# Side-chain changes in a nanobody designed against a clostridial DUF1877 protein

The target is a DUF1877 family protein from Clostridium.

Target sequence: MNFYIGNSIEQLNVDDKNVELDDEMMEYLYSIKEKIPFVAFFTIDPYSDMVVEKNEISDIISMCDYVVKKQRLNDYDESEDIILAIRELNSLCQNALKQSKKIIVIGD

Starting nanobody, numbered sequentially along its chain: QVQLVESGGGLVQAGGSLRLSCAASGSISSRTAMGWYRQAPGKQRELVAAITYSGFIKYADSVKGRFTISRDNAKNTVYLQMNSLKPGDTAVYYCNLVDLTADDAVDYWGQGTQVTVSS

Folding the sequences together gives this model.
Amino acid sequence: MNFYIGNSIEQLNVDDKNVELDDEMMEYLYSIKEKIPFVAFFTIDPYSDMVVEKNEISDIISMCDYVVKKQRLNDYDESEDIILAIRELNSLCQNALKQSKKIIVIGD
Amino acid sequence: QVQLVESGGGLVQAGGSLRLSCAASGSISSRTAMGWYRQAPGKQRELVAAITYSGFIKYADSVKGRFTISRDNAKNTVYLQMNSLKPGDTAVYYCNLVDLTADDAVDYWGQGTQVTVSS
């Protein structure tokens, strides 16, 4: 899945800055999803293109923050690459809110 | 700093209903989620339901369609309506609040309330 800042799928340029969550990252997040109380991320269909609204963006930020903070309490459970991708998604989502824009998800 | 007070547990026959309540004292931010976990003897504590400040809801598969979580942000209170109860729902139910305001994620837990479902 690829995450972009934008308000509509039709206006999206796929070469714009984006965060990619590959299969390894998705497998990790789904393996721990039962431990995560912030759930808007898990409503995204990885095989569809969709628009993520501002309140959903805020919940995804909380999910990312939760995962990173729990990793800090248990530093040896996750790969550096997975944590970096979570931090990049968090930054993208925060920037979308700062720009008063939404997130566009391009599925596989 | 946050205290959680649960109520509403007890003994009920299979097919019956119970409603759990959990009130949080102290200052509760919008960067929180509240929920219910349960633990049966010899088992790990498992999530039953969670609700974020914004109202996003999660249920364990085993309770979907039977349990309903709701939250009153003005009262800092979470409710769990449990319908069509089964003997397998027998457990101690714990209220949880996760607060992301601090540098570390902080979990607060209630003392637990026993729910017993007889057949």
């Amino acid at each position: 899945m690829n995450f972009y800042i934008g308000n509509s799928i039709e206006q999206l340029n796929v070469d714009d800055k984006n965060v990619e969550l590959d299969d390894e990252m998705m497998e990790y997040l789904y393996s721990i999803k039962e431990k995560i109380p912030f759930v808007a991320f898990f409503t995204i269909d990885p095989y569809s293109d969709m628009v993520v609204e501002k309140n959903e963006i805020s919940d995804i930020i909380s999910m990312c923050d939760y995962v990173v903070k729990k990793q800090r309490l248990n530093d040896y459970d996750e790969s550096e690459d997975i944590i970096l991708a979570i931090r990049e998604l968090n930054s993208l989502c925060q920037n979308a809110l700062k720009q008063s824009k939404k997130i566009i998800v391009i599925g596989d | 700093q946050v205290q959680l007070v649960e109520s509403g547990g007890g003994l009920v026959q299979a097919g019956g209903s119970l409603r759990l309540s959990c009130a949080a004292s102290g200052s509760i931010s919008s960067r929180t989620a509240m929920g219910w976990y349960r633990q049966a003897p010899g088992k790990q504590r498992e999530l039953v339901a969670a609700i974020t400040y914004s109202g996003f809801i999660k249920y364990a598969d085993s309770v979907k369609g039977r349990f309903t979580i709701s939250r009153d942000n003005a009262k800092n209170t979470v409710y769990l309506q449990m319908n069509s109860l089964k003997p397998g729902d027998t457990a101690v139910y714990y209220c949880n609040l996760v607060d992301l305001t601090a540098d570390d994620a902080v979990d607060y837990w209630g003392q637990g309330t026993q729910v017993t479902v007889s057949s």

All structures and binding changes described here are the predictions of a computational model, not experimental observations.

## V98→F

V98, in the nanobody's CDR3, rests against the target's F38 and Y66. The V98→F mutant is predicted to perform far worse than its parent sequence, the starting design. The model finds no reliable way to dock it, perhaps because a phenyl ring is too bulky for the space beside these two aromatic residues. Valine stays.

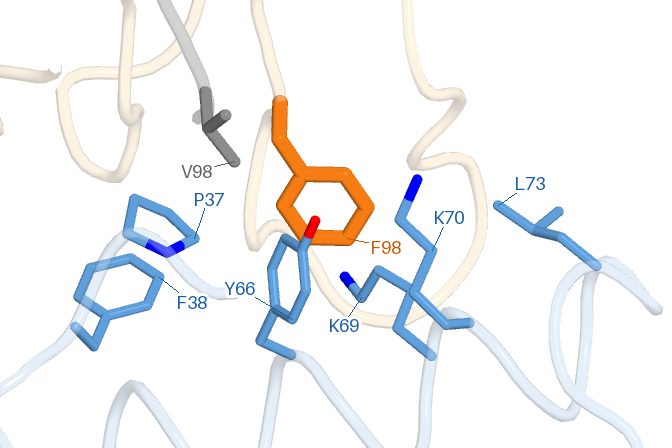
V98→F near the target's P37, F38 and Y66, with the old side chain in gray, the new one in orange and target residues in blue. These views use one predicted model apiece and draw its polar contacts as dashes; some don't hold up in repeat predictions, and the text doesn't count them.

## L100→R

L100, also in CDR3, lies against the target's F38, S62 and Y66, and its backbone hydrogen-bonds to K69. If tested, L100→R should come out far behind the parent sequence. Its position on the target is uncertain. Arginine probably suits this largely nonpolar contact poorly, and it would bring a positive charge near K69. The change is dropped.

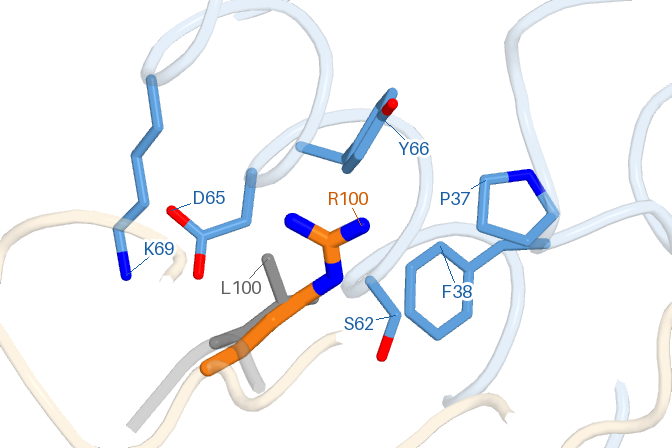
L100→R, laid onto the parent's pose, with the target's F38, S62, D65, Y66 and K69.

## A33→P

The methyl group of A33, in CDR1, meets P37 and F38 in a target loop. When A33→P is introduced, the modelled complex is much weaker, and no dependable binding arrangement emerges. Proline takes more room than alanine and restricts the backbone, either of which could spoil a close fit. Alanine is retained.

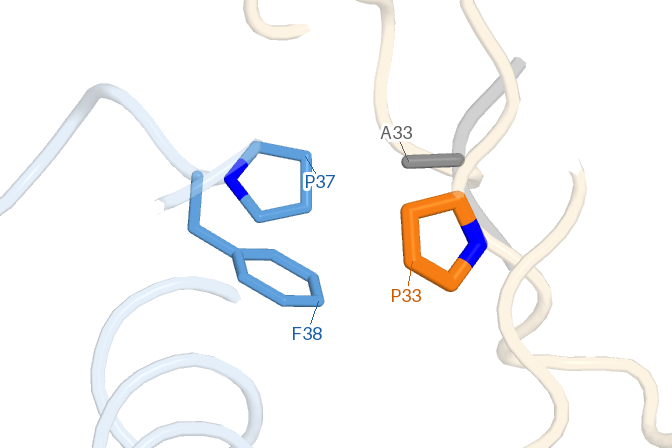
A33→P beside the target's P37 and F38.

## D107→Y

D107 of CDR3 forms a salt bridge with K70 on a target helix. The affinity of the D107→Y mutant is estimated to be far lower than that of the parent sequence, and the model cannot place it with confidence. Tyrosine removes the negative charge and adds bulk, so the lost ion pair is a likely cause, though not the only possible one. Aspartate stays.

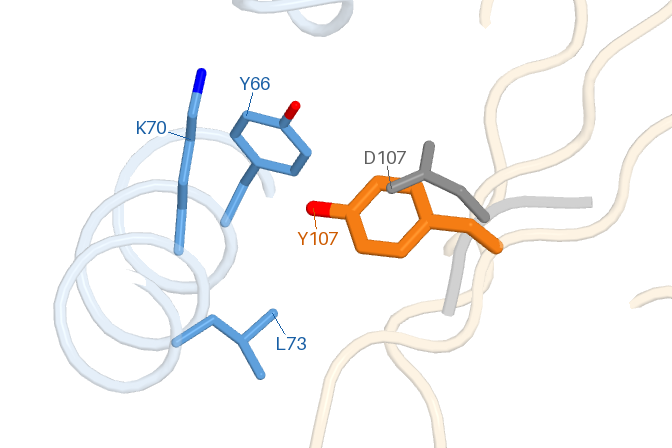
D107→Y with the target's Y66, K70 and L73.

## F56→R

In CDR2, the ring of F56 lies across the target's A40, N55, E56 and D59. With F56→R, the nanobody is expected to bind much less strongly, and no convincing complex forms in the model. Arginine might seem a natural partner for the two acidic residues, but the result suggests that this patch favors a flat, nonpolar ring over a charge. The change is rejected.

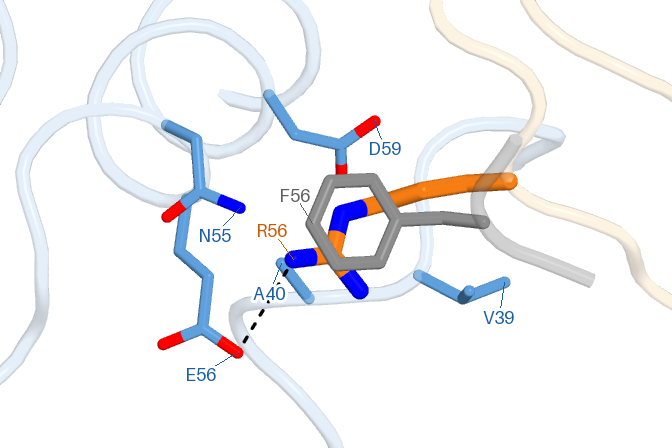
F56→R among the target's A40, N55, E56 and D59.

## L100→Q

Glutamine now replaces the leucine that contacts the target's F38, S62 and Y66. The L100→Q mutant is computed to perform far worse than the parent sequence, again without a trustworthy docked structure. Glutamine is uncharged and near leucine in size, so charge alone is unlikely to explain this position's sensitivity. A polar amide is probably a poor neighbor for the aromatic rings, and leucine is kept.

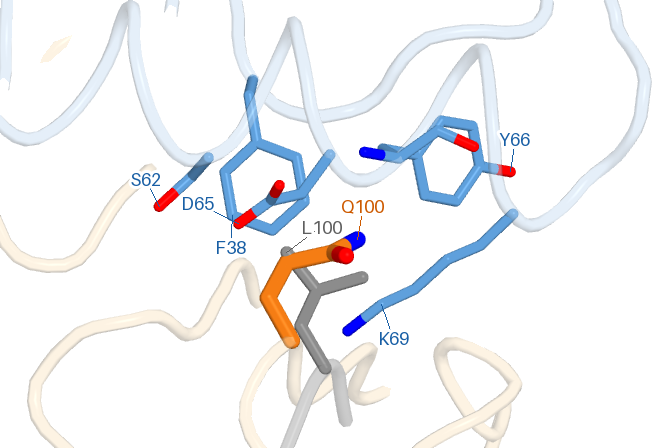
L100→Q with the target's F38, S62, Y66 and K69.

## R31→L

R31, in CDR1, makes a salt bridge with the target's D65 while sitting near the like charge of K69. R31→L should come out behind the parent sequence, according to the model. Leucine only grazes the target's S62. Arginine's particular interaction with D65 appears to be worth more than any relief from repulsion by K69, and R31 remains.

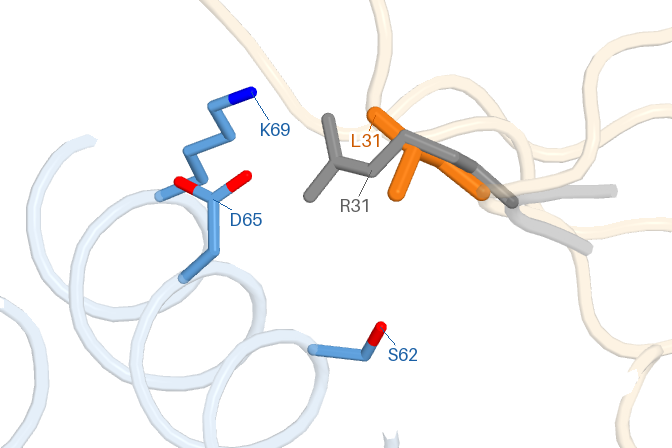
R31→L near the target's S62, D65 and K69.

## L100→F

This mutant puts an aromatic ring where the nanobody's L100 meets the target's F38, S62 and Y66. With L100→F, the predicted complex is much weaker, and its geometry is unresolved. Since phenylalanine is also nonpolar, hydrophobicity does not seem to be enough: the site probably needs leucine's size and branched shape too. The parent sequence is unchanged.

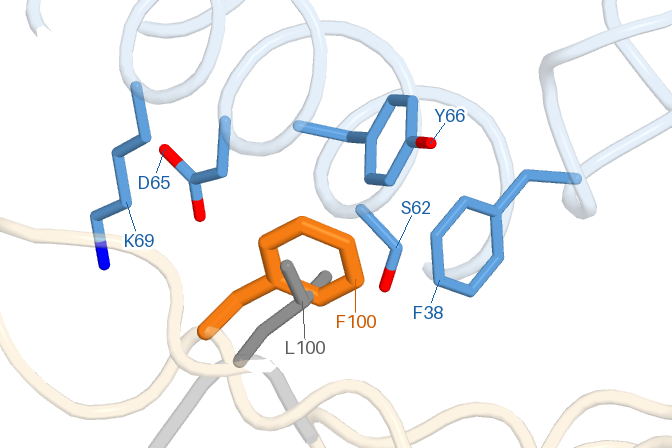
L100→F with the target's F38, S62, D65 and Y66.

## T32→S

T32 of CDR1 makes only a glancing contact with the target's F38. The T32→S mutant's affinity is estimated to be higher than that of the parent sequence.

Serine touches F38 just as lightly, and the differences lie elsewhere. The backbones of the nanobody's T101 and A105 gain hydrogen bonds to the target's K69 and K70, respectively. Meanwhile, L100 loses its bond to K69, and K58 of CDR2 loses its bond to the backbone of the target's I36. Removing a methyl group may let the loops settle differently, although the local contact does not explain the gain. This mutant becomes the parent sequence.

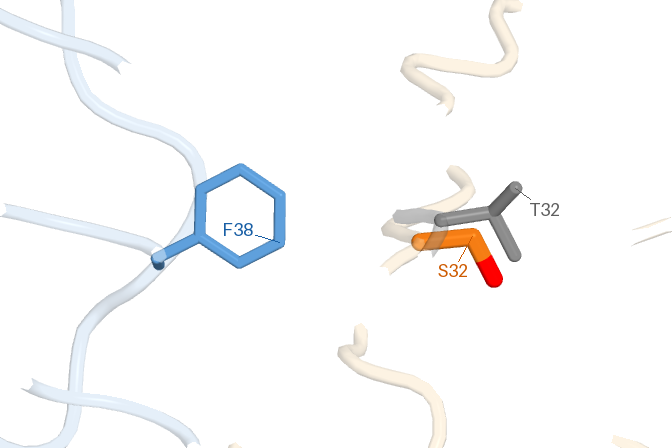
T32→S beside the target's F38.

## A102→D

A102, in CDR3, hydrogen-bonds through its backbone to the target's K69. With A102→D, the nanobody is predicted to bind about as strongly as the parent sequence. Aspartate keeps the backbone bond but forms no salt bridge with the lysine. A contact made by the main chain plausibly depends little on the side chain. The change is not carried forward.

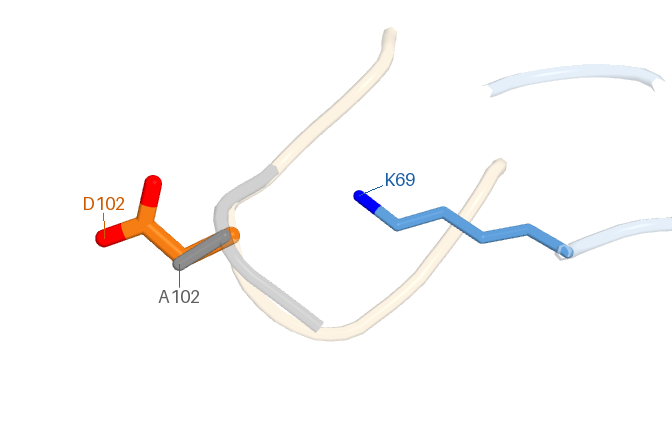
A102→D next to the target's K69.

## R31→K

Lysine preserves the positive charge with which the nanobody's R31 pairs with the target's D65. The R31→K mutant is predicted to perform worse than the parent sequence.

The salt bridge survives, but the interface shifts. The nanobody's A50 gains contact with the target's P37, and K58 bonds to the backbone of E34 and I36. However, V98 leaves P37, and T101 and A105 lose their bonds to K69 and K70. Arginine's longer reach and broad guanidinium group may therefore matter beyond its charge, and it is retained.

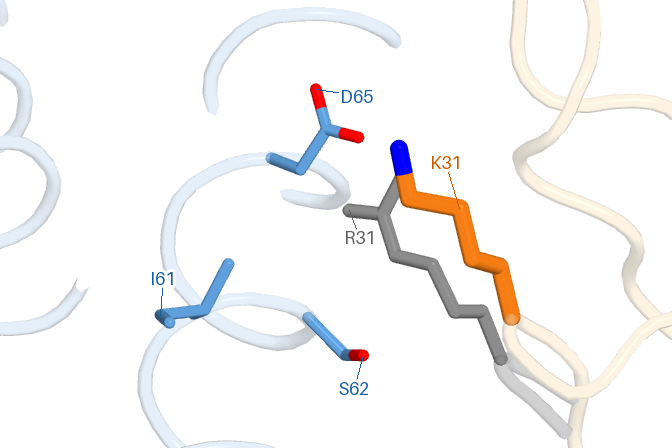
R31→K with the target's I61, S62 and D65.

## S32→R

The parent's S32 just brushes the target's F38. If tested, S32→R is expected to come out behind the parent sequence.

Arginine adds nothing to that faint contact. The nanobody's K58 gains bonds to the backbone of the target's E34 and I36, and L100 regains its backbone hydrogen bond to K69. Against this, T52 loses a hydrogen bond to the target's D59, and V98 comes away from P37 and F38. Together with the threonine comparison, this suggests that a small residue here lets the neighboring loops sit better. Serine stays.

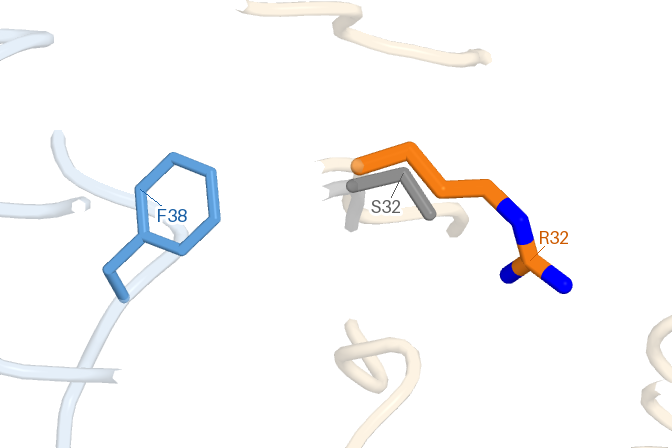
S32→R beside the target's F38.

## A33→Y

Tyrosine takes the place of the nanobody's A33, which sits against the target's P37 and F38. When A33→Y is introduced, the computed complex is much weaker, and the model settles on no credible orientation. As with proline, the simplest inference is that the target loop approaches too closely to admit much more than a methyl group. The change is discarded.

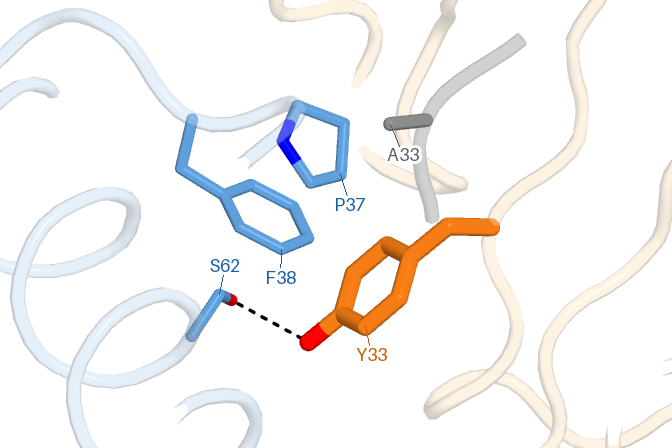
A33→Y with the target's P37, F38 and S62.

## R31→A

This change cuts the nanobody's R31, the partner of the target's D65, back to a methyl group. The R31→A mutant's affinity is estimated to be lower than that of the parent sequence.

Alanine merely skims the target's F38 and S62. The nanobody's K58 and L100 recover their bonds to I36 and K69, but T52 loses its bond to D59, and V98 its contacts with P37 and F38. Arginine may thus help position the nanobody as well as supply an ion pair, and it is kept.

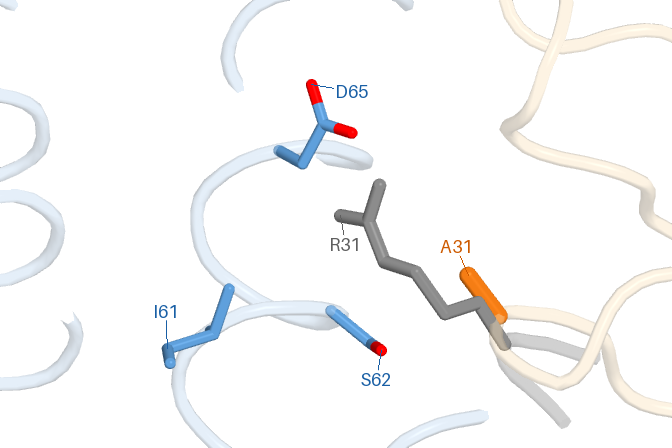
R31→A with the target's I61, S62 and D65.

## R31→S

Serine offers a short hydroxyl side chain where the nanobody's R31 reaches the target's D65. With R31→S, binding is predicted to be weaker than for the parent sequence. Like alanine, serine makes only faint contact with the target's F38 and S62, and the same gains and losses follow elsewhere. A small polar group apparently cannot stand in for arginine, which remains.

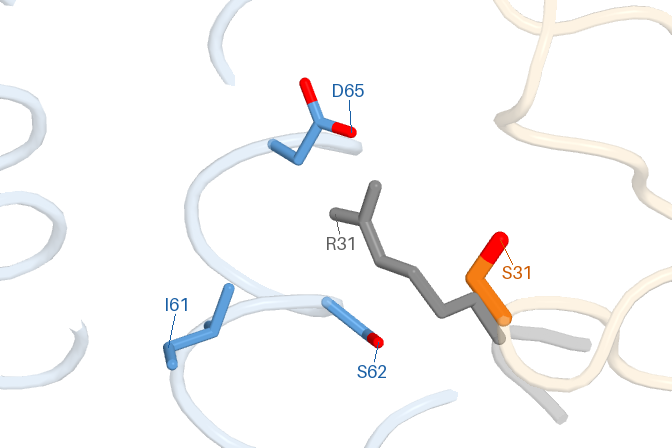
R31→S with the target's I61, S62 and D65.

## V98→M

In the current parent, the nanobody's V98 contacts the target's P37, F38 and Y66. In the model, the V98→M mutant performs worse than the parent sequence.

Methionine keeps F38 and Y66 but loses P37. The nanobody's K58 gains bonds to the backbone of E34 and I36, while T52 and A105 lose theirs to D59 and K70. A flexible chain seems easier to accommodate than phenylalanine's ring, but compact valine appears to fit best and stays.

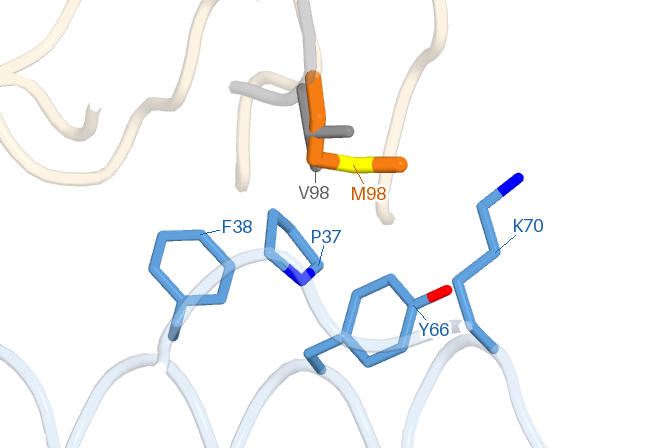
V98→M with the target's P37, F38, Y66 and K70.

## D99→L

D99 lies between V98 and L100 in CDR3 and has no lasting contact with the target. By prediction, D99→L should come out ahead of the parent sequence.

Leucine makes no stable contact either. Elsewhere, the nanobody's A105 now rests against the target's Y66, and K58 regains its bond to the backbone of I36. The effect is presumably indirect, perhaps through the shape of CDR3, but the contacts do not establish a cause. This mutant, which also carries S32, becomes the parent sequence.

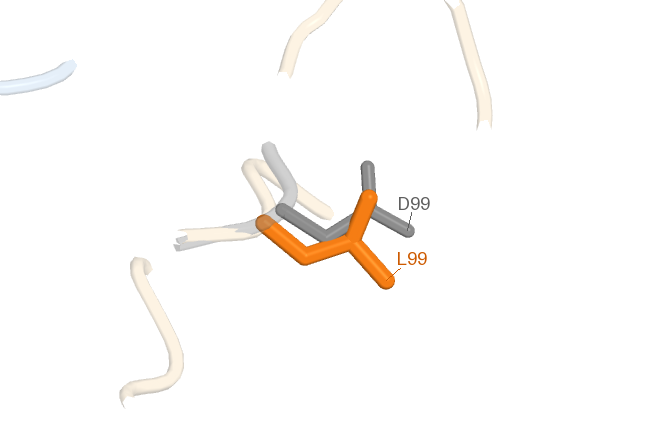
D99→L, with no target residue close enough to be drawn.

## T52→S

T52, in CDR2, touches the target's F38 and D59 and hydrogen-bonds to the latter. When T52→S is introduced, the predicted complex is tighter than that of the parent sequence.

Serine preserves the hydrogen bond and the F38 contact, though it no longer presses against D59. The nanobody's L100 gains contact with the target's D65, while V98 loses F38. The hydroxyl appears to be the useful part of threonine, and shedding the methyl may allow a better overall fit. The mutant is adopted as the parent sequence.

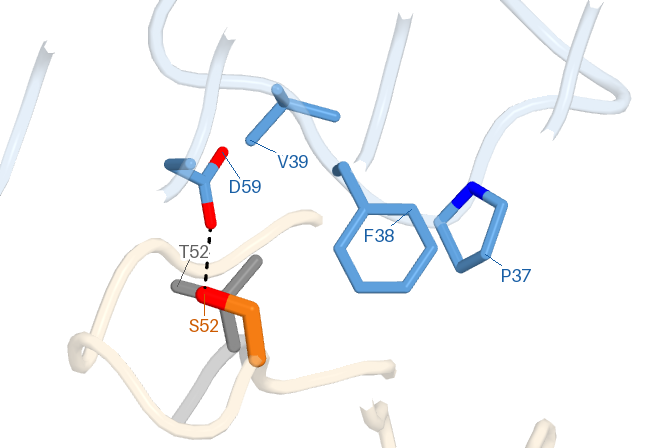
T52→S with the target's P37, F38, V39 and D59.

## F56→D

Aspartate replaces the nanobody's F56, whose ring covers the target's A40, N55, E56 and D59. The affinity of the F56→D mutant is estimated to be far lower than that of the parent sequence.

Aspartate still touches A40 but brings a negative charge close to E56 and D59. The nanobody's V98 regains F38, whereas S52 loses F38, L100 loses D65, and K58 loses its bond to the backbone of E34. Repulsion probably contributes, but arginine also fares badly here, so loss of the ring is the likely common cause. Phenylalanine is retained.

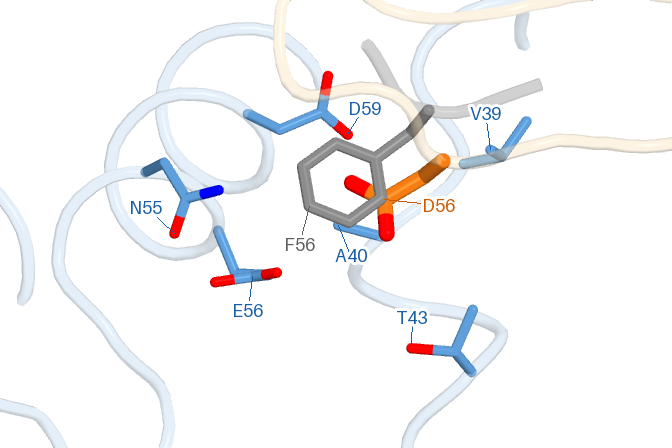
F56→D among the target's A40, N55, E56 and D59.

## The resulting design

The best design is T32→S + T52→S + D99→L. It is predicted to bind far better than the starting nanobody, and its interface is modelled with confidence.

Final sequence: QVQLVESGGGLVQAGGSLRLSCAASGSISSRSAMGWYRQAPGKQRELVAAISYSGFIKYADSVKGRFTISRDNAKNTVYLQMNSLKPGDTAVYYCNLVLLTADDAVDYWGQGTQVTVSS

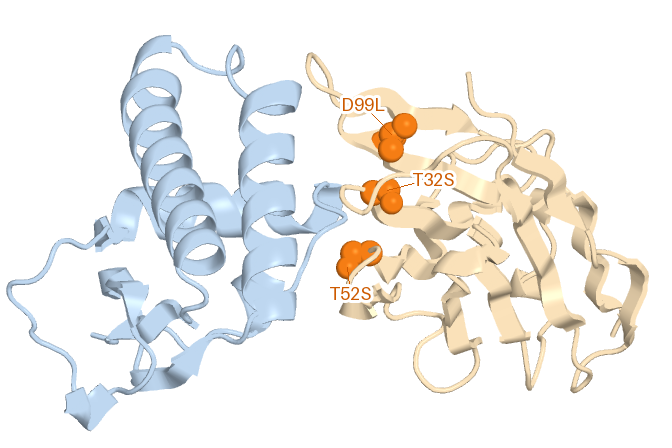
The whole final complex, with the target in pale blue, the nanobody in pale orange and the side chains that differ from the start as orange spheres.

## What the predictions favor against this target

The predictions favor closely sized nonpolar side chains around the target's P37, F38 and Y66: alanine at nanobody position 33, valine at 98 and leucine at 100. Larger residues fare worse at all three, as does a polar one at 100. Position 56 favors phenylalanine over the target's A40, N55, E56 and D59, and a charge of either sign is best avoided there.

Salt bridges link the nanobody's R31 to the target's D65, and its D107 to K70. Position 31 prefers arginine even to lysine, while the preference for aspartate at 107 rests on a single comparison. The nanobody's K58 also bonds to the backbone of the target's K33, E34 and I36, and T101 and A105 engage K69, Y66 and K70, although these positions are not varied. An added acid at nanobody position 102 brings no predicted benefit.

The predicted gains come from modest changes beside the main contacts: serine at 32, serine at 52 with its hydrogen bond to the target's D59, and leucine in place of aspartate at 99. The model thus favors keeping the nonpolar core and salt bridges intact, avoiding added bulk, and adjusting the neighboring residues that may govern how the loops sit.